A glutamine on a helix of the Vibrio DUF3316 domain-containing protein lies at the heart of the site studied here, flanked by small hydrophobic residues and a nearby loop bearing acidic side chains. The binder is a nanobody. All structures and binding outcomes described here come from computation rather than experiment.

Target sequence: MKKVTTTLLASAGLIFASTSWAALQTPPPNYTFTTKHYSKTTELYGSQQAAYDAGVVLLANLQAASPQELKAKFNVIAYDPTETNSIELKDGAEISTKVIIDEQGDTRYQGVVKVGYQYLKRDENS

Starting nanobody sequence: QVQLQESGGGVVGPGGSLRLACAFSGRTDSNMDFAWFRQTPGEERDFVAAIYWSIGRTSYGDFVEGRFTITRDNAKNTVNLQMNFLKPEDTADYYCAASLSSGGFFRFYYWGQGTQVTVSS

Predicted structure:
């Protein structure tokens, strides 16, 4: 089984002049960061490499998704553009494989992708 | 601030080869992840290949079947996709995408405009 974990600070291009994750961790007034996790498995494959590669495909597609697509994928309830446009992947992704014995007794492999994500949530007044 | 420009697309017969290049510029001495995606009109985007700097790994979509190779050339500031044994199904617009690789996985914020690959007899 292979796991890849990245612990480096995340950054977002020139739009965030400092580009450091620390600079992105101060929410605007009346908002709070919300952090959640997402996990998804692949289909079953006959090799560990095929299952792992399917996991990379899932991760890469999440990285290509717009904030609107991520809102739908993660089922985020967002009321204004600030909340929706802030949806972003956070923390290192984890891609692993697990072994499954199928009904015929054959060894099969399944990719497992885990990511964290973050978005701004408008504060409740009461 | 990172800019991406694809090149190397064109028309080729089945079984032929093409080499796509993604020139990147801006703050390019940083750790960056790169990916190639492709899309045909009316279909969802397909993942082709990725090269992740922080983990030193390349990966490919299932349909690649060992026919494509992604490499990064830091001396030329390019990410290349060598495509061999091309099939009509490989016909698409090919896009380079990038993300800074510091402390996590961000969305691919940087995209090229694409280069067309057409495989026809």
């Amino acid at each position: 089984m292979k796991k890849v974990t990245t612990t480096l600070l995340a950054s977002a291009g020139l739009i965030f002049a400092s580009t450091s994750w620390a600079a992105l961790q101060t929410p605007p007034p009346n908002y709070t960061f919300t952090t959640k996790h997402y996990s998804k498995t692949t289909e079953l494959y006959g090799s560990q490499q095929a299952a792992y590669d399917a996991g990379v495909v899932l991760l890469a597609n999440l990285q290509a998704a717009s904030p609107q697509e991520l809102k739908a994928k993660f089922n985020v309830i967002a009321y204004d553009p600030t909340e929706t446009n802030s949806i972003e992947l956070k923390d290192g992704a984890e891609i692993s494989t697990k072994v499954i014995i199928d009904e015929q007794g054959d060894t099969r492999y399944q990719g497992v992708v885990k990511v964290g994500y973050q978005y701004l949530k408008r504060d409740e007044n009461s | 601030q990172v800019q991406l420009q694809e090149s190397g697309g064109g028309v080729v017969g089945p079984g032929g080869s093409l080499r796509l290049a993604c020139a990147f510029s801006g703050r390019t001495d940083s750790n960056m992840d790169f990916a190639w995606f492709r899309q045909t009109p009316g279909e969802e985007r397909d993942f082709v290949a990725a090269i992740y700097w922080s983990i030193g790994r390349t990966s490919y979509g299932d349909f690649v079947e060992g026919r494509f190779t992604i490499t990064r050339d830091n001396a030329k500031n390019t990410v290349n996709l060598q495509m061999n044994f091309l099939k009509p199904e490989d016909t698409a617009d090919y896009y380079c995408a990038a993300s800074l690789s510091s402390g996590g996985f961000f969305r691919f914020y940087y995209w090229g405009q694409g280069t067309q690959v057409t495989v026809s007899s």

Numbering runs sequentially along each chain and follows no antibody scheme. In the starting model that glutamine, target Gln63, forms hydrogen bonds with binder Tyr52 in CDR2 and with the CDR3 backbone, while framework side chains cover the neighbouring helix surface. Each mutant is compared with the parent sequence, the best design up to that point.

## Trp53Pro

Predicted binding is improved by Trp53Pro in CDR2. Neither tryptophan nor proline makes a lasting contact with the target, but the nanobody settles differently and its Asp33 gains a hydrogen bond to target Gln63. Proline restricts the backbone, so it may act indirectly by shaping the loop. The edit is carried forward into the parent sequence.

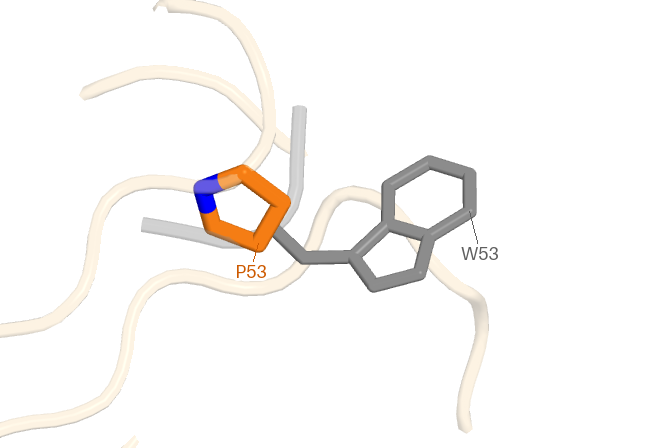
Trp53Pro, with the old side chain gray and the new one orange; target residues, blue in the close-ups, are too distant to appear here. In every panel, a dashed line is a polar contact in that particular model; the text counts only contacts that most of the models share.

## Tyr52Trp/Gly104Ser

The mutant Tyr52Trp/Gly104Ser is much less likely to bind, by the model, which cannot place it reliably on the target. In the parent sequence, binder Tyr52 rests against target Val56 and hydrogen-bonds to Gln63, whereas Gly104 in CDR3 only grazes target Asp91 and Gly92. Tryptophan is bulkier than tyrosine and lacks its hydroxyl, so it may fit the helix poorly, although this mutant cannot separate the two edits.

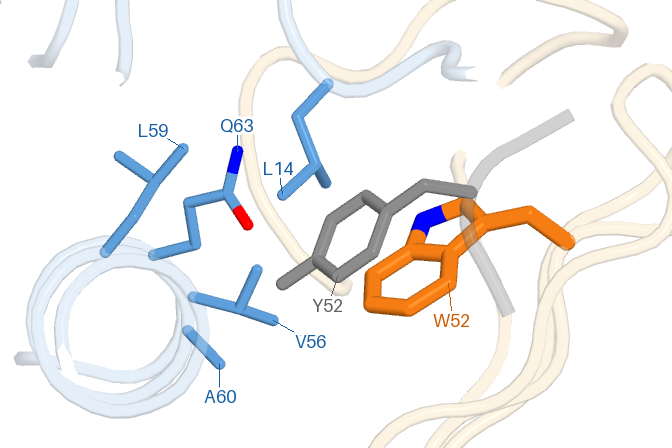
The Tyr52Trp edit, with target residues including Val56, Leu59, Ala60 and Gln63.

## Arg57Glu

Arg57Glu, a charge reversal in CDR2, is expected to reduce affinity sharply. The arginine lies against target Tyr52 and forms a salt bridge with target Asp53; with glutamate, no convincing complex emerges. A likely reason is that the shorter, acidic side chain removes the ion pair and brings like charges together.

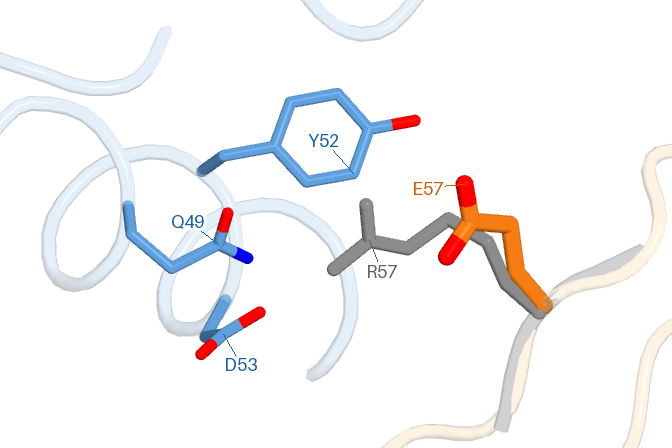
Arg57Glu laid onto the parent pose, beside target Gln49, Tyr52 and Asp53.

## Asn31Ser

With Asn31Ser in CDR1, predicted binding is essentially unchanged. The nanobody shifts on the target, but neither asparagine nor serine engages it consistently, as befits a position outside the interface. The parent sequence keeps Asn31.

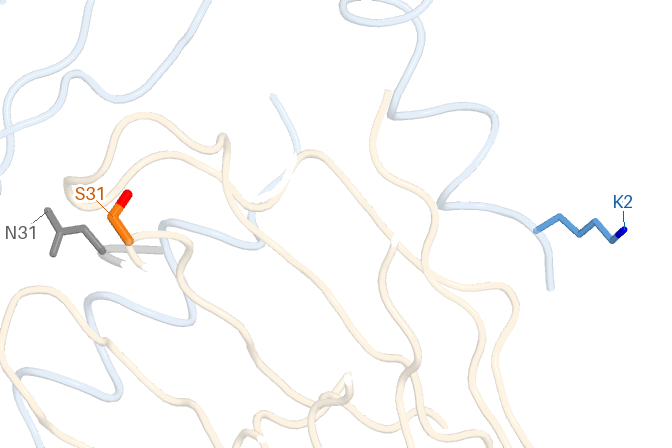
Asn31Ser, shown with target Lys2.

## Arg57Ser/Phe108His

Combining edits in CDR2 and CDR3, Arg57Ser/Phe108His is predicted to bind far more weakly. Binder Phe108 normally sits against target Ala60, Gln63 and Ala64, with a main-chain hydrogen bond to Gln63. Histidine brings a more polar ring to this largely apolar patch, and serine cannot reproduce the salt bridge from binder Arg57 to target Asp53. Either change could explain why the model finds no dependable binding mode.

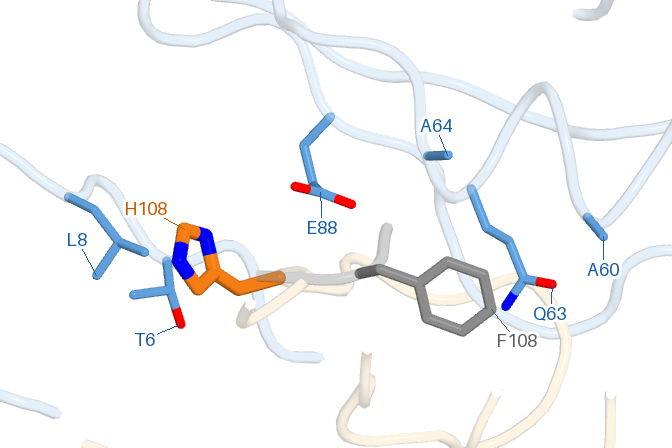
Phe108His laid onto the parent pose, with target residues including Ala60, Gln63, Ala64 and Glu88.

## Arg107Leu

Arg107Leu in CDR3 is expected to hurt binding severely. The arginine hydrogen-bonds to the backbone of target Ala65, lies along Pro67, Glu88 and Leu89, and holds Glu88 through both a salt bridge and a backbone hydrogen bond. Leucine offers hydrophobic bulk without charge or side-chain hydrogen bonding, and the mutant's position on the target becomes uncertain. The polar end of arginine therefore appears to matter.

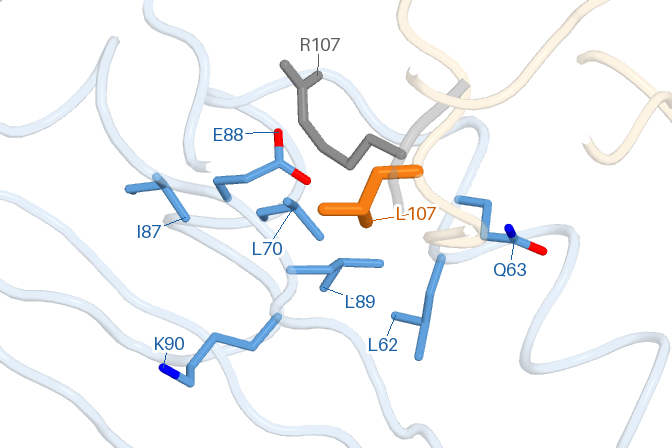
Arg107Leu superimposed on the parent pose, near target residues including Gln63, Leu70, Glu88 and Leu89.

## Tyr52His

Predicted binding is greatly reduced by Tyr52His in CDR2. No trustworthy complex is obtained, and here the loss belongs to binder position 52 alone. Histidine is aromatic and can form hydrogen bonds, but it is shorter and more polar than tyrosine. It probably cannot both cover target Val56 and reach Gln63.

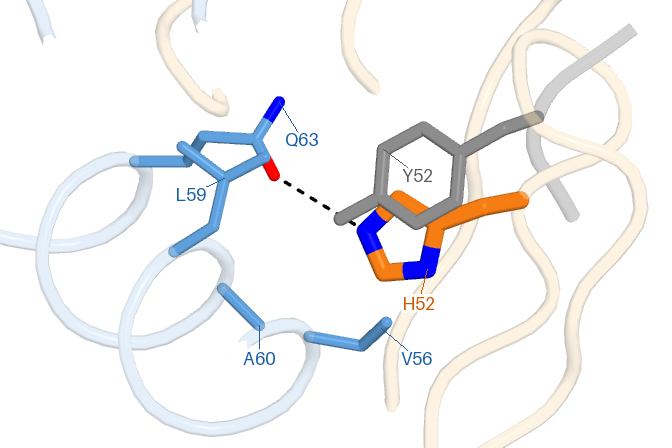
Tyr52His, with target Val56, Leu59, Ala60 and Gln63.

## Ser59Gly/Phe108Ile

By the model, Ser59Gly/Phe108Ile is far less likely to bind and has no well-defined placement. Glycine removes the small CDR2 side chain that touches target Val56, and may loosen the backbone. Isoleucine keeps binder position 108 hydrophobic, but presents a branched shape to target Ala60 and Ala64 in place of a flat ring. How much each edit contributes is unresolved.

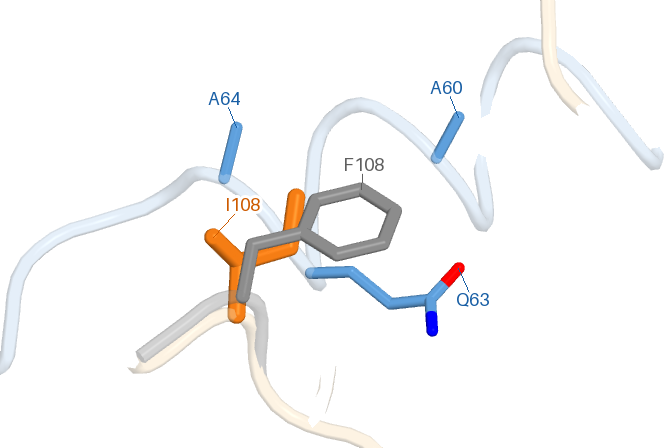
Phe108Ile laid onto the parent pose, facing target Ala60, Gln63 and Ala64.

## Phe108Met

On its own, Phe108Met is expected to reduce affinity markedly. Methionine is apolar and flexible, yet the model no longer settles on a bound arrangement. Hydrophobicity alone thus seems insufficient: the shallow surface formed by target Ala60, Gln63 and Ala64 may need the broad, rigid face of phenylalanine. That reading also fits the histidine and isoleucine mutants.

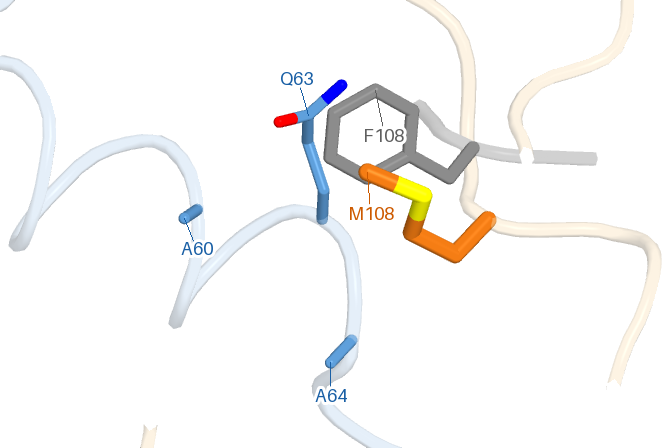
Phe108Met, with target Ala60, Gln63 and Ala64.

## Asn31Pro/Arg107Tyr

The pair Asn31Pro/Arg107Tyr is predicted to bind much more weakly, with no reliable complex to inspect. Tyrosine can donate a hydrogen bond but cannot replace the salt bridge to target Glu88. Because binder Asn31 has no persistent target contact, the CDR3 edit is the likelier cause, though proline could also distort CDR1.

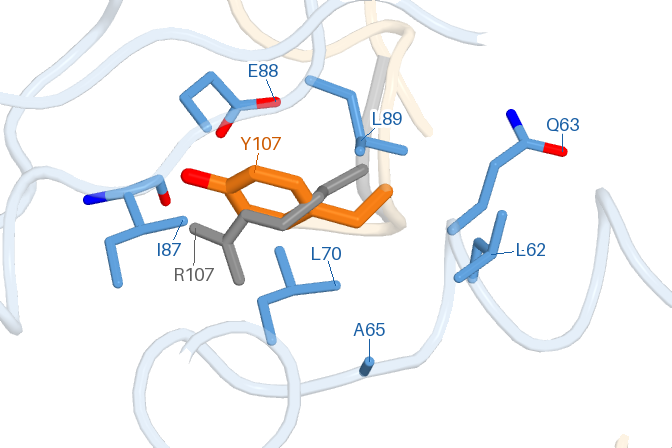
Arg107Tyr laid onto the parent pose, among target residues including Ala65, Leu70, Glu88 and Leu89.

## Arg107Tyr/Phe108Leu

When adjacent CDR3 residues change together in Arg107Tyr/Phe108Leu, predicted binding is strongly reduced. In the parent sequence these residues span the target from the helix at Ala60 to the loop at Glu88. The mutant gives up both the positive charge and the phenyl ring facing the helix, and its placement is doubtful. Neither edit can be blamed individually.

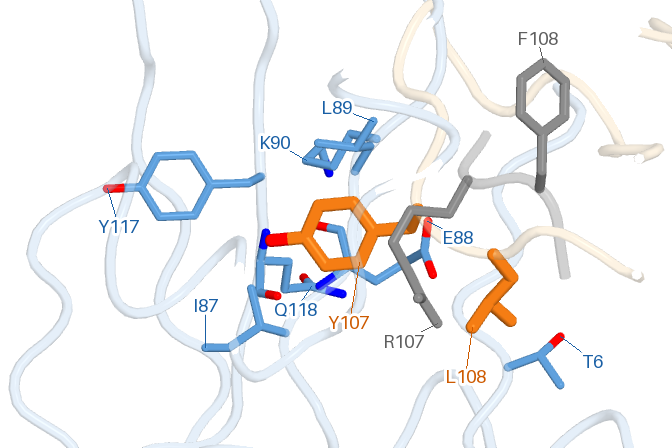
Arg107Tyr/Phe108Leu superimposed on the parent pose, with target residues including Ile87, Glu88, Leu89 and Lys90.

## Arg107Gly

Arg107Gly makes binding far less likely, by the model. Glycine leaves no side chain to reach target Ala65 or pair with Glu88, and no credible binding mode remains. Since glycine fares as poorly as leucine, crowding is an unlikely common explanation; every replacement tried here lacks the long, positively charged side chain of arginine.

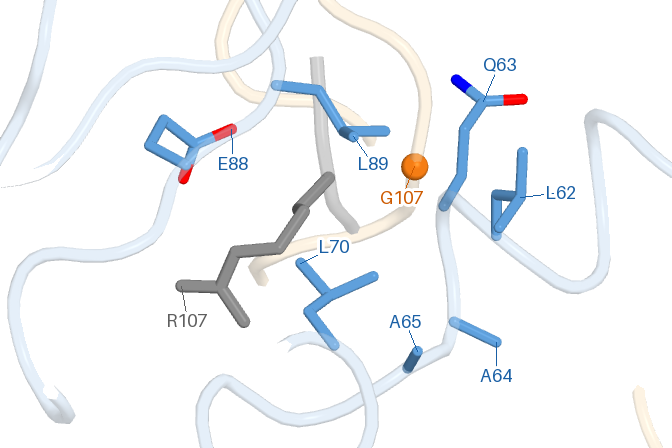
Arg107Gly laid onto the parent pose, with target residues including Gln63, Ala65, Leu70 and Glu88.

## Tyr52Asn/Gly104His

Together, the edits Tyr52Asn/Gly104His are expected to hurt binding badly, and the model cannot position the mutant with confidence. Asparagine retains hydrogen-bonding groups but lacks the ring and reach with which tyrosine meets target Val56 and Gln63. Histidine meanwhile adds bulk beside target Asp91 and Gly92. The result agrees with a preference for tyrosine at binder position 52, without excluding harm from histidine.

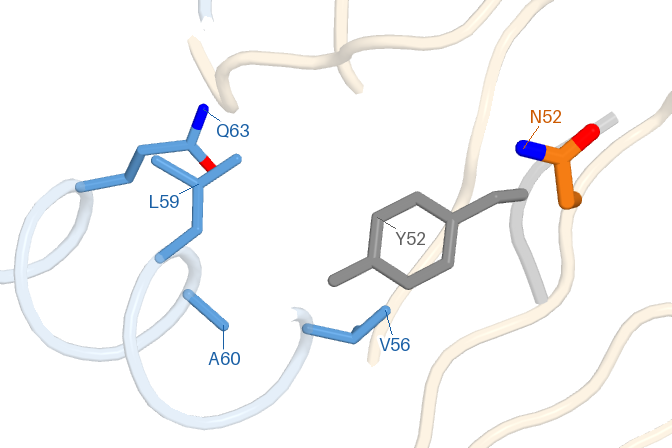
The Tyr52Asn edit, with target Val56, Leu59, Ala60 and Gln63.

## Ile55Leu/Gly104Ser

The mutant Ile55Leu/Gly104Ser is predicted to bind much more tightly. In CDR2, Leu55 stays peripheral, brushing target Tyr52 as isoleucine does, and now Ile95 too. In CDR3, Ser104 turns a glancing contact into a hydrogen bond between its own backbone and that of target Asp91. Because this bond does not use the hydroxyl, serine may help by favouring a suitable loop conformation over the many available to glycine.

The nanobody also repositions. Binder Phe105 leaves target Leu59 and Ala93 for Glu88 and Lys90, binder Phe106 comes to rest against target Gln63, and binder Asp33 loses its hydrogen bond to that glutamine. The gain belongs to the pair, as neither edit is tested alone, and both enter the parent sequence. That serine is accommodated here points to tryptophan as the probable liability in Tyr52Trp/Gly104Ser.

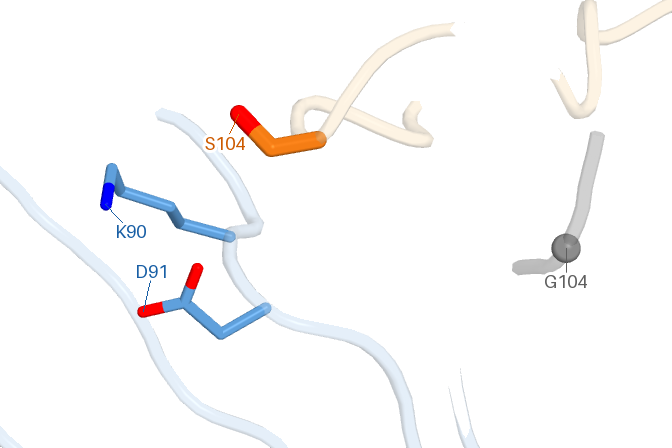
Gly104Ser, with the old binder laid onto the new pose beside target Lys90 and Asp91.

## Ser59Met

Ser59Met in CDR2 is expected to reduce affinity greatly. In the updated parent sequence, Ser59 hydrogen-bonds to target Asp53 and touches Val56. Methionine contacts both but forfeits the hydrogen bond, and the nanobody moves. Binder Phe106 gains contact with target Leu59, while losing its backbone hydrogen bond to Leu89 and its packing against Gly92 and Val115. The larger side chain plausibly displaces the binder enough to disturb CDR3, and the edit is not kept.

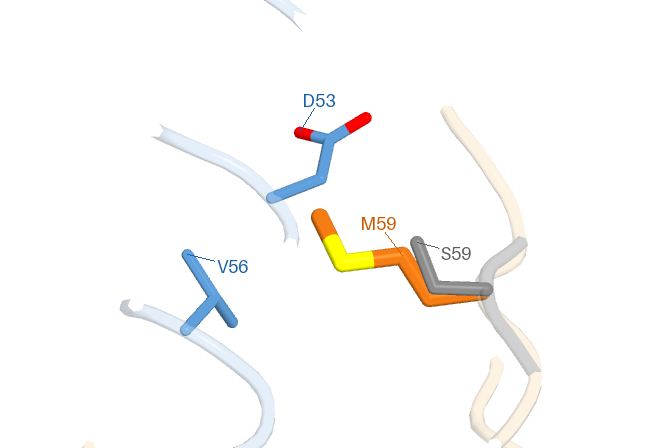
Ser59Met, with the old binder laid onto the new pose beside target Asp53 and Val56.

## The resulting design

The best design overall carries Trp53Pro/Ile55Leu/Gly104Ser. It is predicted to bind far more tightly than the starting nanobody, through a confidently modelled interface.

Its sequence is: QVQLQESGGGVVGPGGSLRLACAFSGRTDSNMDFAWFRQTPGEERDFVAAIYPSLGRTSYGDFVEGRFTITRDNAKNTVNLQMNFLKPEDTADYYCAASLSSGSFFRFYYWGQGTQVTVSS

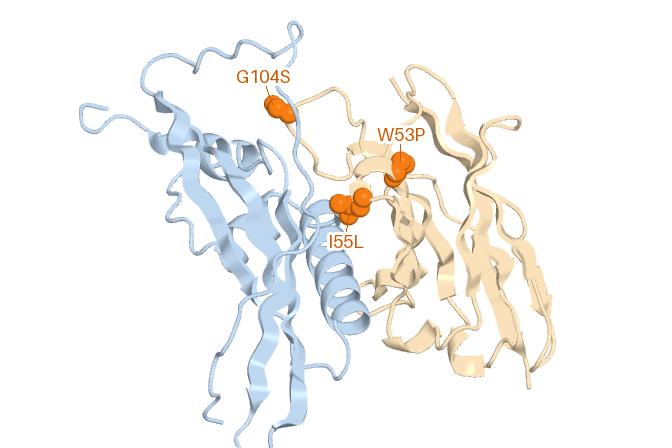
The whole final complex, with the target pale blue, the binder pale orange and the side chains that differ from the start as orange spheres.

The predictions favour a binder that surrounds target Gln63 with aromatic residues and pairs arginines with the acids on either side. Binder Tyr52 supplies a ring and a hydrogen bond to that glutamine, Phe108 lays a flat apolar face over target Ala60 and Ala64, and binder Phe106 links Gln63 to the target loop around Leu89. Binder Arg57 and Arg107 meet target Asp53 and Glu88 respectively, while the small, polar Ser59 of the binder also bonds to Asp53. Framework Phe37, Arg45, Phe47 and Trp111, along with CDR3 Phe105 and Tyr109, complete the interface, although these and Phe106 are untested by edits.

The model disfavours removing either CDR arginine's charge, exchanging binder Tyr52 or Phe108 even for similar residues, and placing a long apolar side chain at position 59. What it favours is keeping those contacts while adjusting the loops around them, with proline at binder position 53, and leucine at 55 together with serine at 104.